Interviewer: The target is a type II toxin-antitoxin system VapC family toxin from Chloroflexota: MREIFADACFWIAFLNPRDAWHEVARLLYREYSSRRILTSEMVLAETLNFMSGYGAQGRLAAVNLIRGFEHTTNVKVAPQSSEQFWNAVDLYNSRPDQEWGFVDCASFQLMQAYGIREALTNDHHFTQAGFTILM

The starting antibody Fv is: VH: EVQLVESGGGLVQPKGSLKLSCAASGFTFSEYNMNWVRQAPGKGLEWVARIRDKDHNYVTYYADSVKDRFTISRDDSQSMLYLQMNNLKTEDTAMYYCVRSGFDYWGQGTSVTVSS VL: DIQMTQSPASLSASVGETVTITCRASGNIGENLAWFQQKQGKSPQLLVYNAEILADGVPSRFSGSGSGTQYSLKINSLQPEDFGSYYCQHYYYSSVTFGGGTKLEIK

In silico complex, binder last:
């Protein structure tokens, strides 16, 4: 079974009913429920930070999503490590020709380490890095 | 095929002890959090305990009703889940189910009766 | 400390009818809710998770819905094999709580 990666824009779209990609994110989550979905603590930190401006309900929605991941049969959250952090800093620094954010760099390295080629994201930086986007 | 097979149930007196086992097969056991759920005769379901996977340092959680009396543990090399039950009470009488995270696969249960 | 209130406690219905079972949480659980079916003398079986996602192999006549504190399981066109007990469950990494159950009986 090939795994797929989930980026912060996917989780934000899933959580926020006013997001232009909300219905797509909800549909994709159901359609990929039989696949292993990898995400990371860095991605979830980015998601939480983004949702911080959406009032008490938006903040609670993000917390509840994350609290529920251990029950889901197909979502794995990769723990953050200092090694991952510094490896991502090195990638970030090595591509001054790109506009890749820090968390994207960490995600690319994680996907490569797990042999994952597909991502639940609409971020074209993933395509630039050689991955297939699914949104 | 995912299988969870509980064993070790039986009749025990109050304040006694019993250790339940669950043999897992058909999936990568070490990647799953594991749970015990119980059901008293004629009653509903009650979650008892959870142990997280290796990536989360095997952290454990317990229902208040069993805290400090029950200990959940696992042996990933043998794909075994355990529940050590001490200081048993009559209200611990139930069918005990082994359940993996996602709650998509349950064992058939092992019966524990705590009676004088 | 989230409590789950499931209603009704029992329900009688005929084959072919549509039934709805509800579950109310004491606080917002963010769609971290599952539904289970338990037939007499058998282990529970997962029907729905994340409030609305059908588990593998579950017939499409089952559907889950809801958000926040209010959730429902709907069974369209009830079949003989659907009789038994139904439980809702809320879940986090640190705790799991089941509703009190609904016994669905043939009329």

All structures and binding changes here are predicted, not measured.

The first trial is heavy-chain D55G, numbering sequentially along each chain. In CDR-H2, D55 forms a salt bridge with target K76. Does glycine favour binding or disfavour it?

Designer: It strongly disfavours predicted binding, and no reliable pose emerges. Glycine probably leaves nothing against the target's strand and loosens the loop.

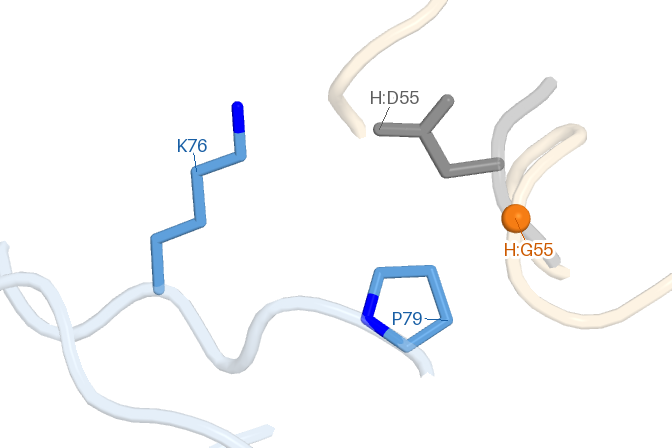
Heavy-chain D55G, with the old residue gray, the new one orange, and target K76 and P79 blue. Each close-up shows one of several predicted models, with close polar atoms joined by dashes; some don't hold up in repeat predictions, and the text doesn't count them.

Interviewer: Heavy-chain R52K replaces an arginine that packs and pairs charges with target E70. Is this variant worse than the start?

Designer: Yes, it is predicted to be far worse, with no dependable pose. Lysine keeps the charge, so arginine's reach and flat, hydrogen-bonding tip probably matter.

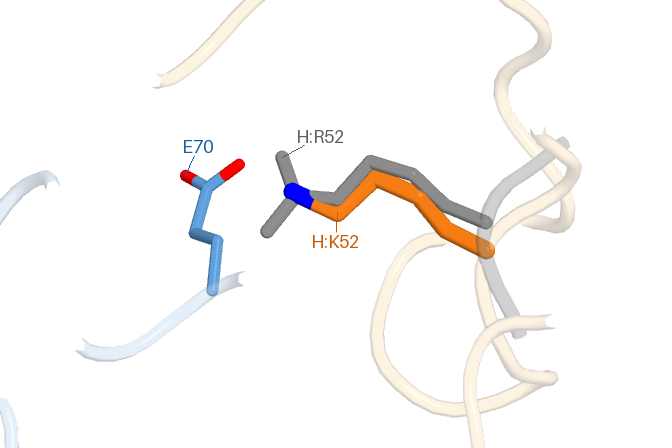
Heavy-chain R52K beside target E70.

Interviewer: Could heavy-chain F103Q with light-chain Y92W boost affinity? F103 rests against target H71, while Y92 hydrogen-bonds to target N64 and leans on R67.

Designer: No, predicted binding falls sharply. Without a trustworthy structure, the cause is unclear.

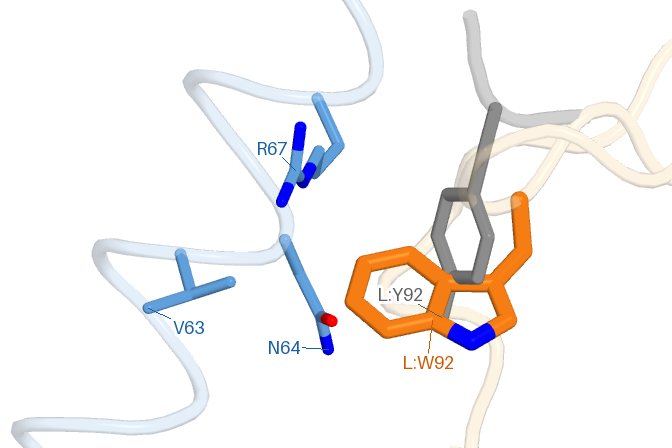
Light-chain Y92W near target V63, N64 and R67.

Interviewer: Heavy-chain D55W and light-chain Y92D revisit the partners of target K76 and of N64 and R67, respectively. Do they help or hinder?

Designer: They help predicted binding, and both are kept. W55 lies across target L38, K76, V77, A78, P79 and Y114, a largely nonpolar patch that probably suits its broad ring. Target K76 gains bonds to heavy-chain D53 and E31. D92 only grazes target R67, though the substitutions' effects can't be separated.

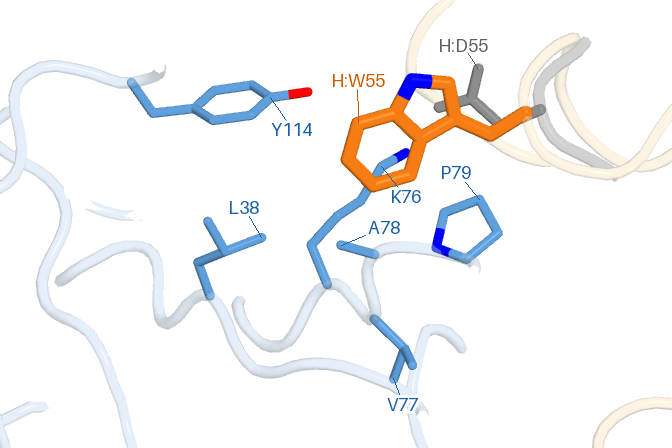
Heavy-chain D55W among target L38, K76, P79 and Y114.

Interviewer: Light-chain N50H, in CDR-L2, replaces a hydrogen-bond partner of target Y29. Is it worse than the best design so far?

Designer: No, it is computed to be about equivalent, and isn't kept. Histidine packs against target F14 and Y29, perhaps offsetting the lost bond.

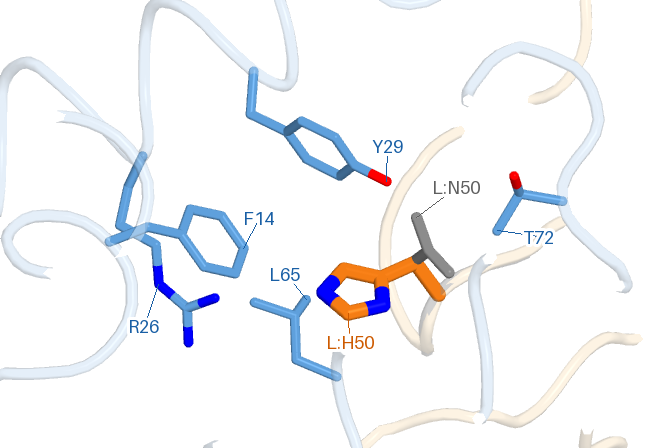
Light-chain N50H near target F14 and Y29.

Interviewer: Next come heavy-chain S101L and G102R, in CDR-H3, with light-chain G30S. S101 brushes target E70 and H71, G102 bonds backbone to backbone with H71, and G30 skims target N64. Could affinity rise?

Designer: No, it is expected to drop steeply, and the pose is uncertain. Larger residues may crowd that close backbone approach.

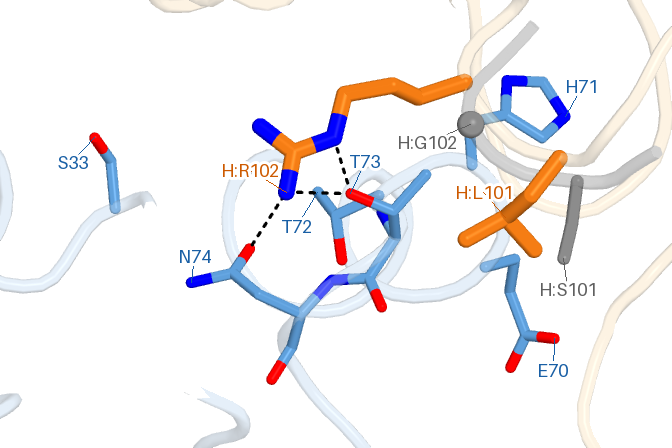
Heavy-chain G102R and S101L near target E70 through N74.

Interviewer: What about heavy-chain R52K and W55V with light-chain Y91L? On the target, R52 pairs with E70, W55 covers the patch around P79, and Y91 meets G68 and H71. Favourable or unfavourable?

Designer: Very unfavourable in the prediction, with no settled pose. R52K was damaging alone and may suffice to explain it.

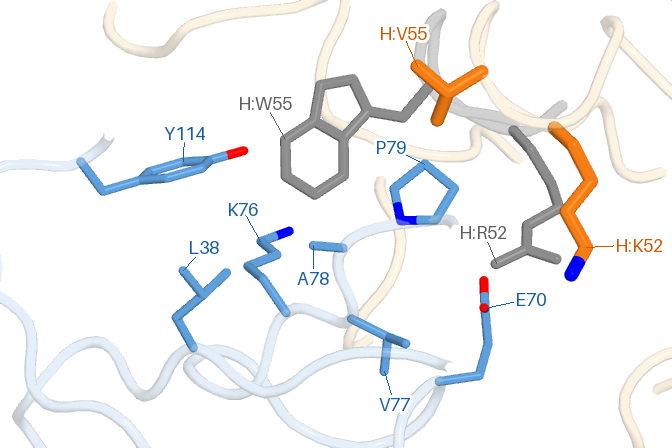
Heavy-chain W55V and R52K near target E70, K76 and P79.

Interviewer: Take light-chain I29L and Y93D. I29 hardly reaches target N64, and Y93, in CDR-L3, shares a backbone hydrogen bond with target R67. Is this variant worse?

Designer: Yes, modelled binding is weaker, although D93 forms a salt bridge with target R67. It also presses against target E70, where like charges may repel.

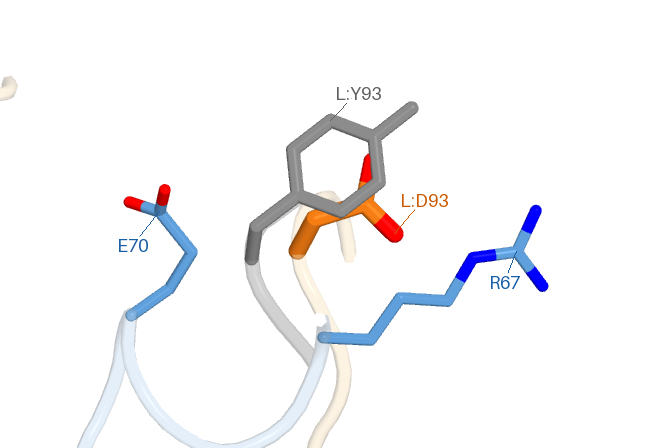
Light-chain Y93D beside target R67 and E70.

Interviewer: Could heavy-chain G102E with light-chain E52R strengthen binding? G102 holds target H71's backbone, and E52 pairs with target R30.

Designer: No, predicted binding is far weaker, with no convincing pose. Crowding by the glutamate or repulsion between arginines could be responsible.

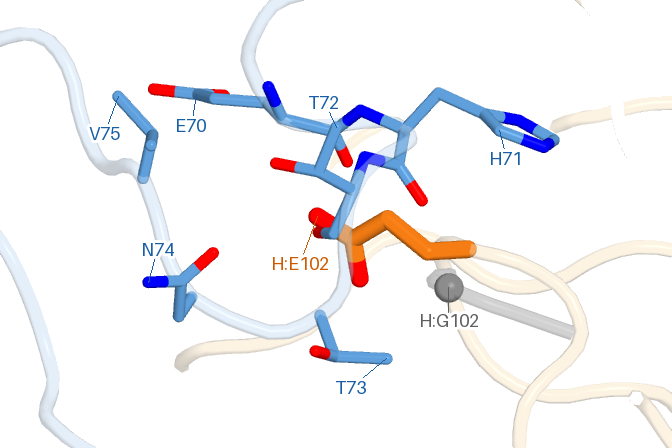
Heavy-chain G102E, laid onto the earlier design's pose, near target E70 through V75.

Interviewer: Now heavy-chain H56Y joins light-chain N50H and D92V. On the target, H56 grazes E70 and V77, N50 bonds to Y29, and D92 brushes R67. Is binding favoured or disfavoured?

Designer: Favoured, by prediction, and all three carry forward. Y56 hydrogen-bonds to target V77's backbone and lies against P79. H50 meets target F14 and Y29, and V92 meets target N64. Heavy-chain R50 gains a salt bridge to target E70, while heavy-chain F103 leaves target H71. N50H alone changed little, hinting that the others contribute more.

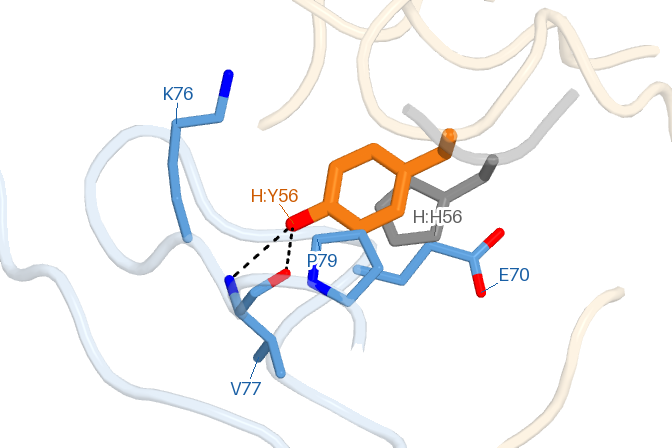
Heavy-chain H56Y near target E70, V77 and P79.

Interviewer: Light-chain Y91Q removes a ring resting on target H71. Is it worse than the best design so far?

Designer: No, it is predicted to be better, and is kept. Glutamine still packs against H71, now joined by light-chain V96, and light-chain Y93 gains a hydrogen bond to target R67. A slimmer side chain may let CDR-L3 settle against the helix.

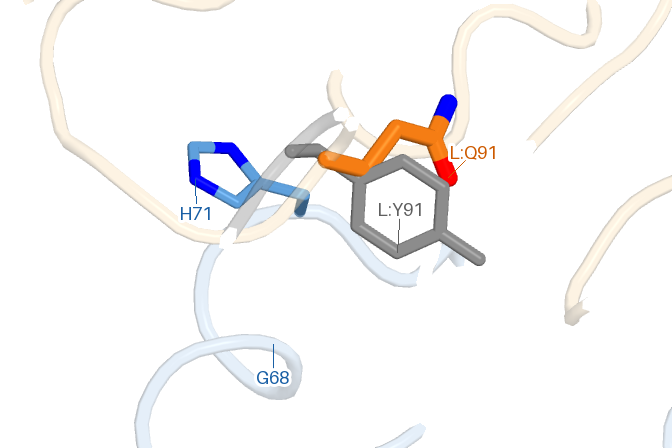
Light-chain Y91Q beside target G68 and H71.

Interviewer: Could heavy-chain S101Y and G102S raise affinity? The old residues hydrogen-bond to the backbones of target T72 and H71, respectively.

Designer: No, computed binding falls a long way, leaving the pose unresolved. Again, there may be little room here.

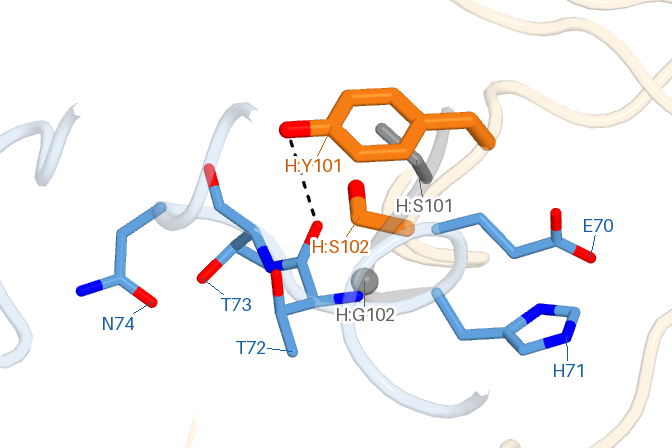
Heavy-chain S101Y and G102S near target H71 and T72.

Interviewer: Consider heavy-chain Y56F with light-chain N32T and Y93F. Y56 and N32 bond to the backbones of target V77 and N64, and Y93 bonds to target R67 and H71. Do these help or hurt?

Designer: They hurt predicted binding badly, and no clear pose results. Losing both tyrosine hydroxyls and an amide probably costs hydrogen bonds, but no single substitution can be blamed.

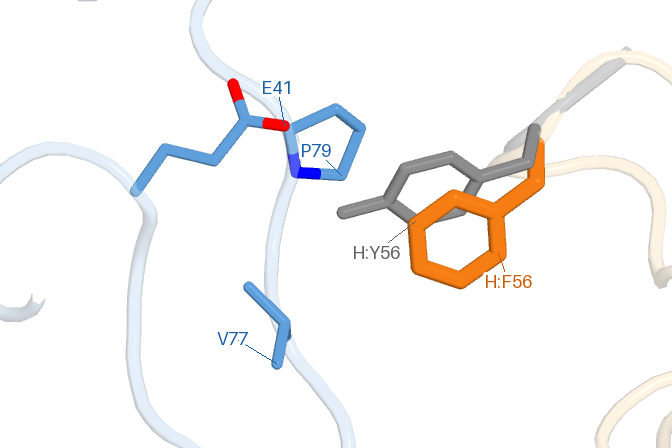
Heavy-chain Y56F, laid onto the earlier design's pose, near target E41, V77 and P79.

Interviewer: Light-chain Y93V alone replaces the tyrosine that both bonds to and lies along target R67. Is that worse?

Designer: Yes, far worse as modelled, with no reliable placement. Valine probably lacks both the reach and the polar tip to engage R67.

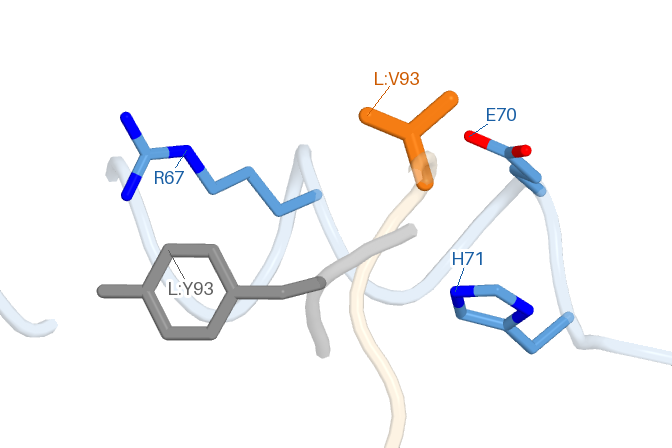
Light-chain Y93V, laid onto the earlier design's pose, near target R67, E70 and H71.

Interviewer: Heavy-chain E31D shortens a CDR-H1 residue that pairs with target R36, bonds through its backbone to K76, and sits near the like-charged E3. Could it boost binding?

Designer: No, predicted binding stays about level, so E31 remains. Aspartate forms salt bridges with target R36 and K76, suggesting either acid serves.

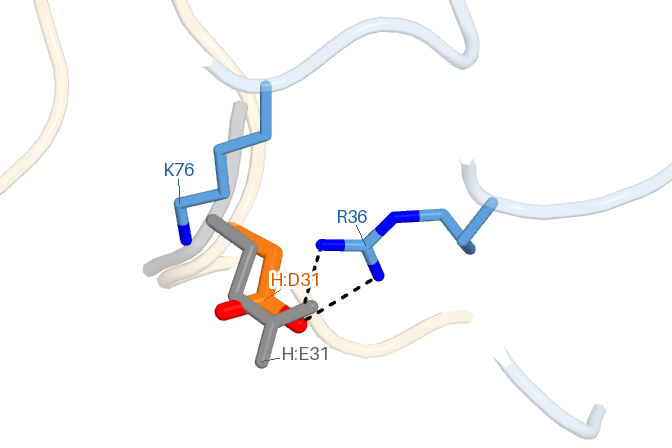
Heavy-chain E31D beside target R36 and K76.

Interviewer: Do heavy-chain Y32L and S101Q favour binding or disfavour it? Y32 rests on target T73, and S101 bonds to target T72's backbone.

Designer: They are predicted to disfavour it. Q101 bonds to the backbones of target E70 and T72, but L32 merely brushes target R36. Both it and heavy-chain D104 lose their packing against target T73, which may outweigh the added bond.

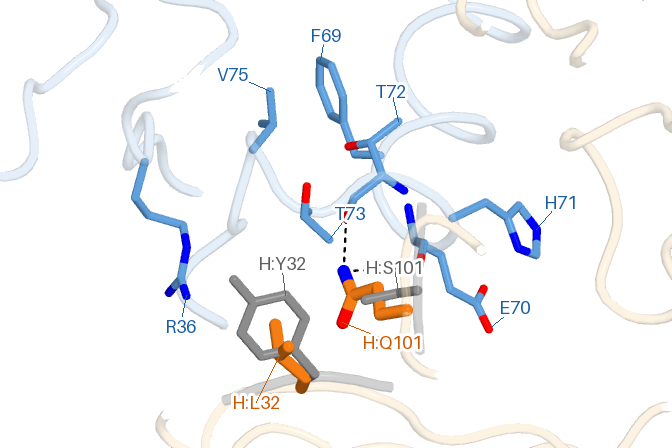
Heavy-chain S101Q and Y32L near target R36, E70, T72 and T73.

Interviewer: Light-chain I53E and Y93S replace an isoleucine lying against target Y29 and R30, and the tyrosine on target R67. Is this variant worse?

Designer: Yes, it is expected to be much worse, with no credible pose. Lost packing at either site could explain it.

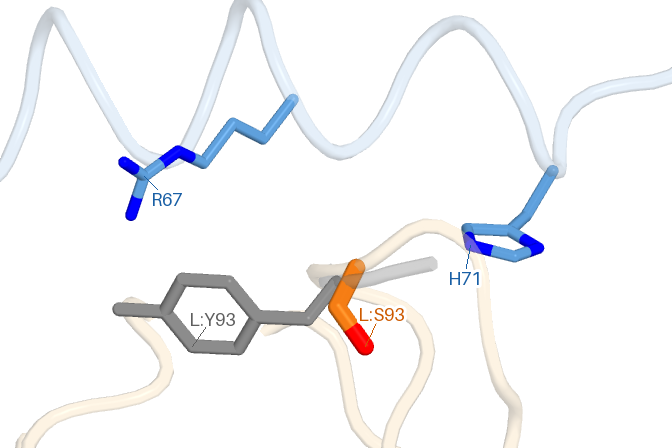
Light-chain Y93S beside target R67 and H71.

Interviewer: Which design is best overall?

Designer: The one carrying heavy-chain D55W and H56Y with light-chain N50H, Y91Q and Y92V, predicted to bind far better than the start: VH: EVQLVESGGGLVQPKGSLKLSCAASGFTFSEYNMNWVRQAPGKGLEWVARIRDKWYNYVTYYADSVKDRFTISRDDSQSMLYLQMNNLKTEDTAMYYCVRSGFDYWGQGTSVTVSS VL: DIQMTQSPASLSASVGETVTITCRASGNIGENLAWFQQKQGKSPQLLVYHAEILADGVPSRFSGSGSGTQYSLKINSLQPEDFGSYYCQHQVYSSVTFGGGTKLEIK

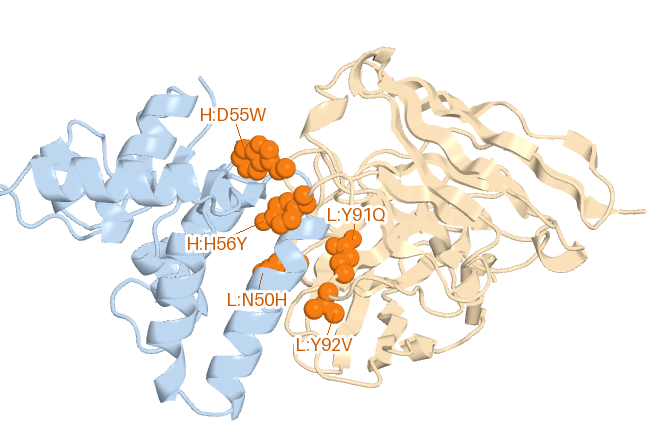
The final complex, with the target pale blue, the binder pale orange, and side chains that differ from the start as orange spheres.

Interviewer: What does this target want from a binder?

Designer: On the heavy chain, the predictions favour tryptophan at 55 and tyrosine at 56 over the target's V77 to P79 patch, though both arrived alongside other substitutions. They also favour arginine at 52 for target E70, an acid at 31 for target R36, and preserved packing on target T73.

On the light chain, they favour glutamine over tyrosine at 91, against target H71, and tyrosine at 93, along target R67.

They argue against glycine at heavy-chain 55, lysine at heavy-chain 52 and small residues at light-chain 93. Heavy-chain S101 and G102 probably need to stay small to approach the target's backbone, although that evidence comes only from combined substitutions.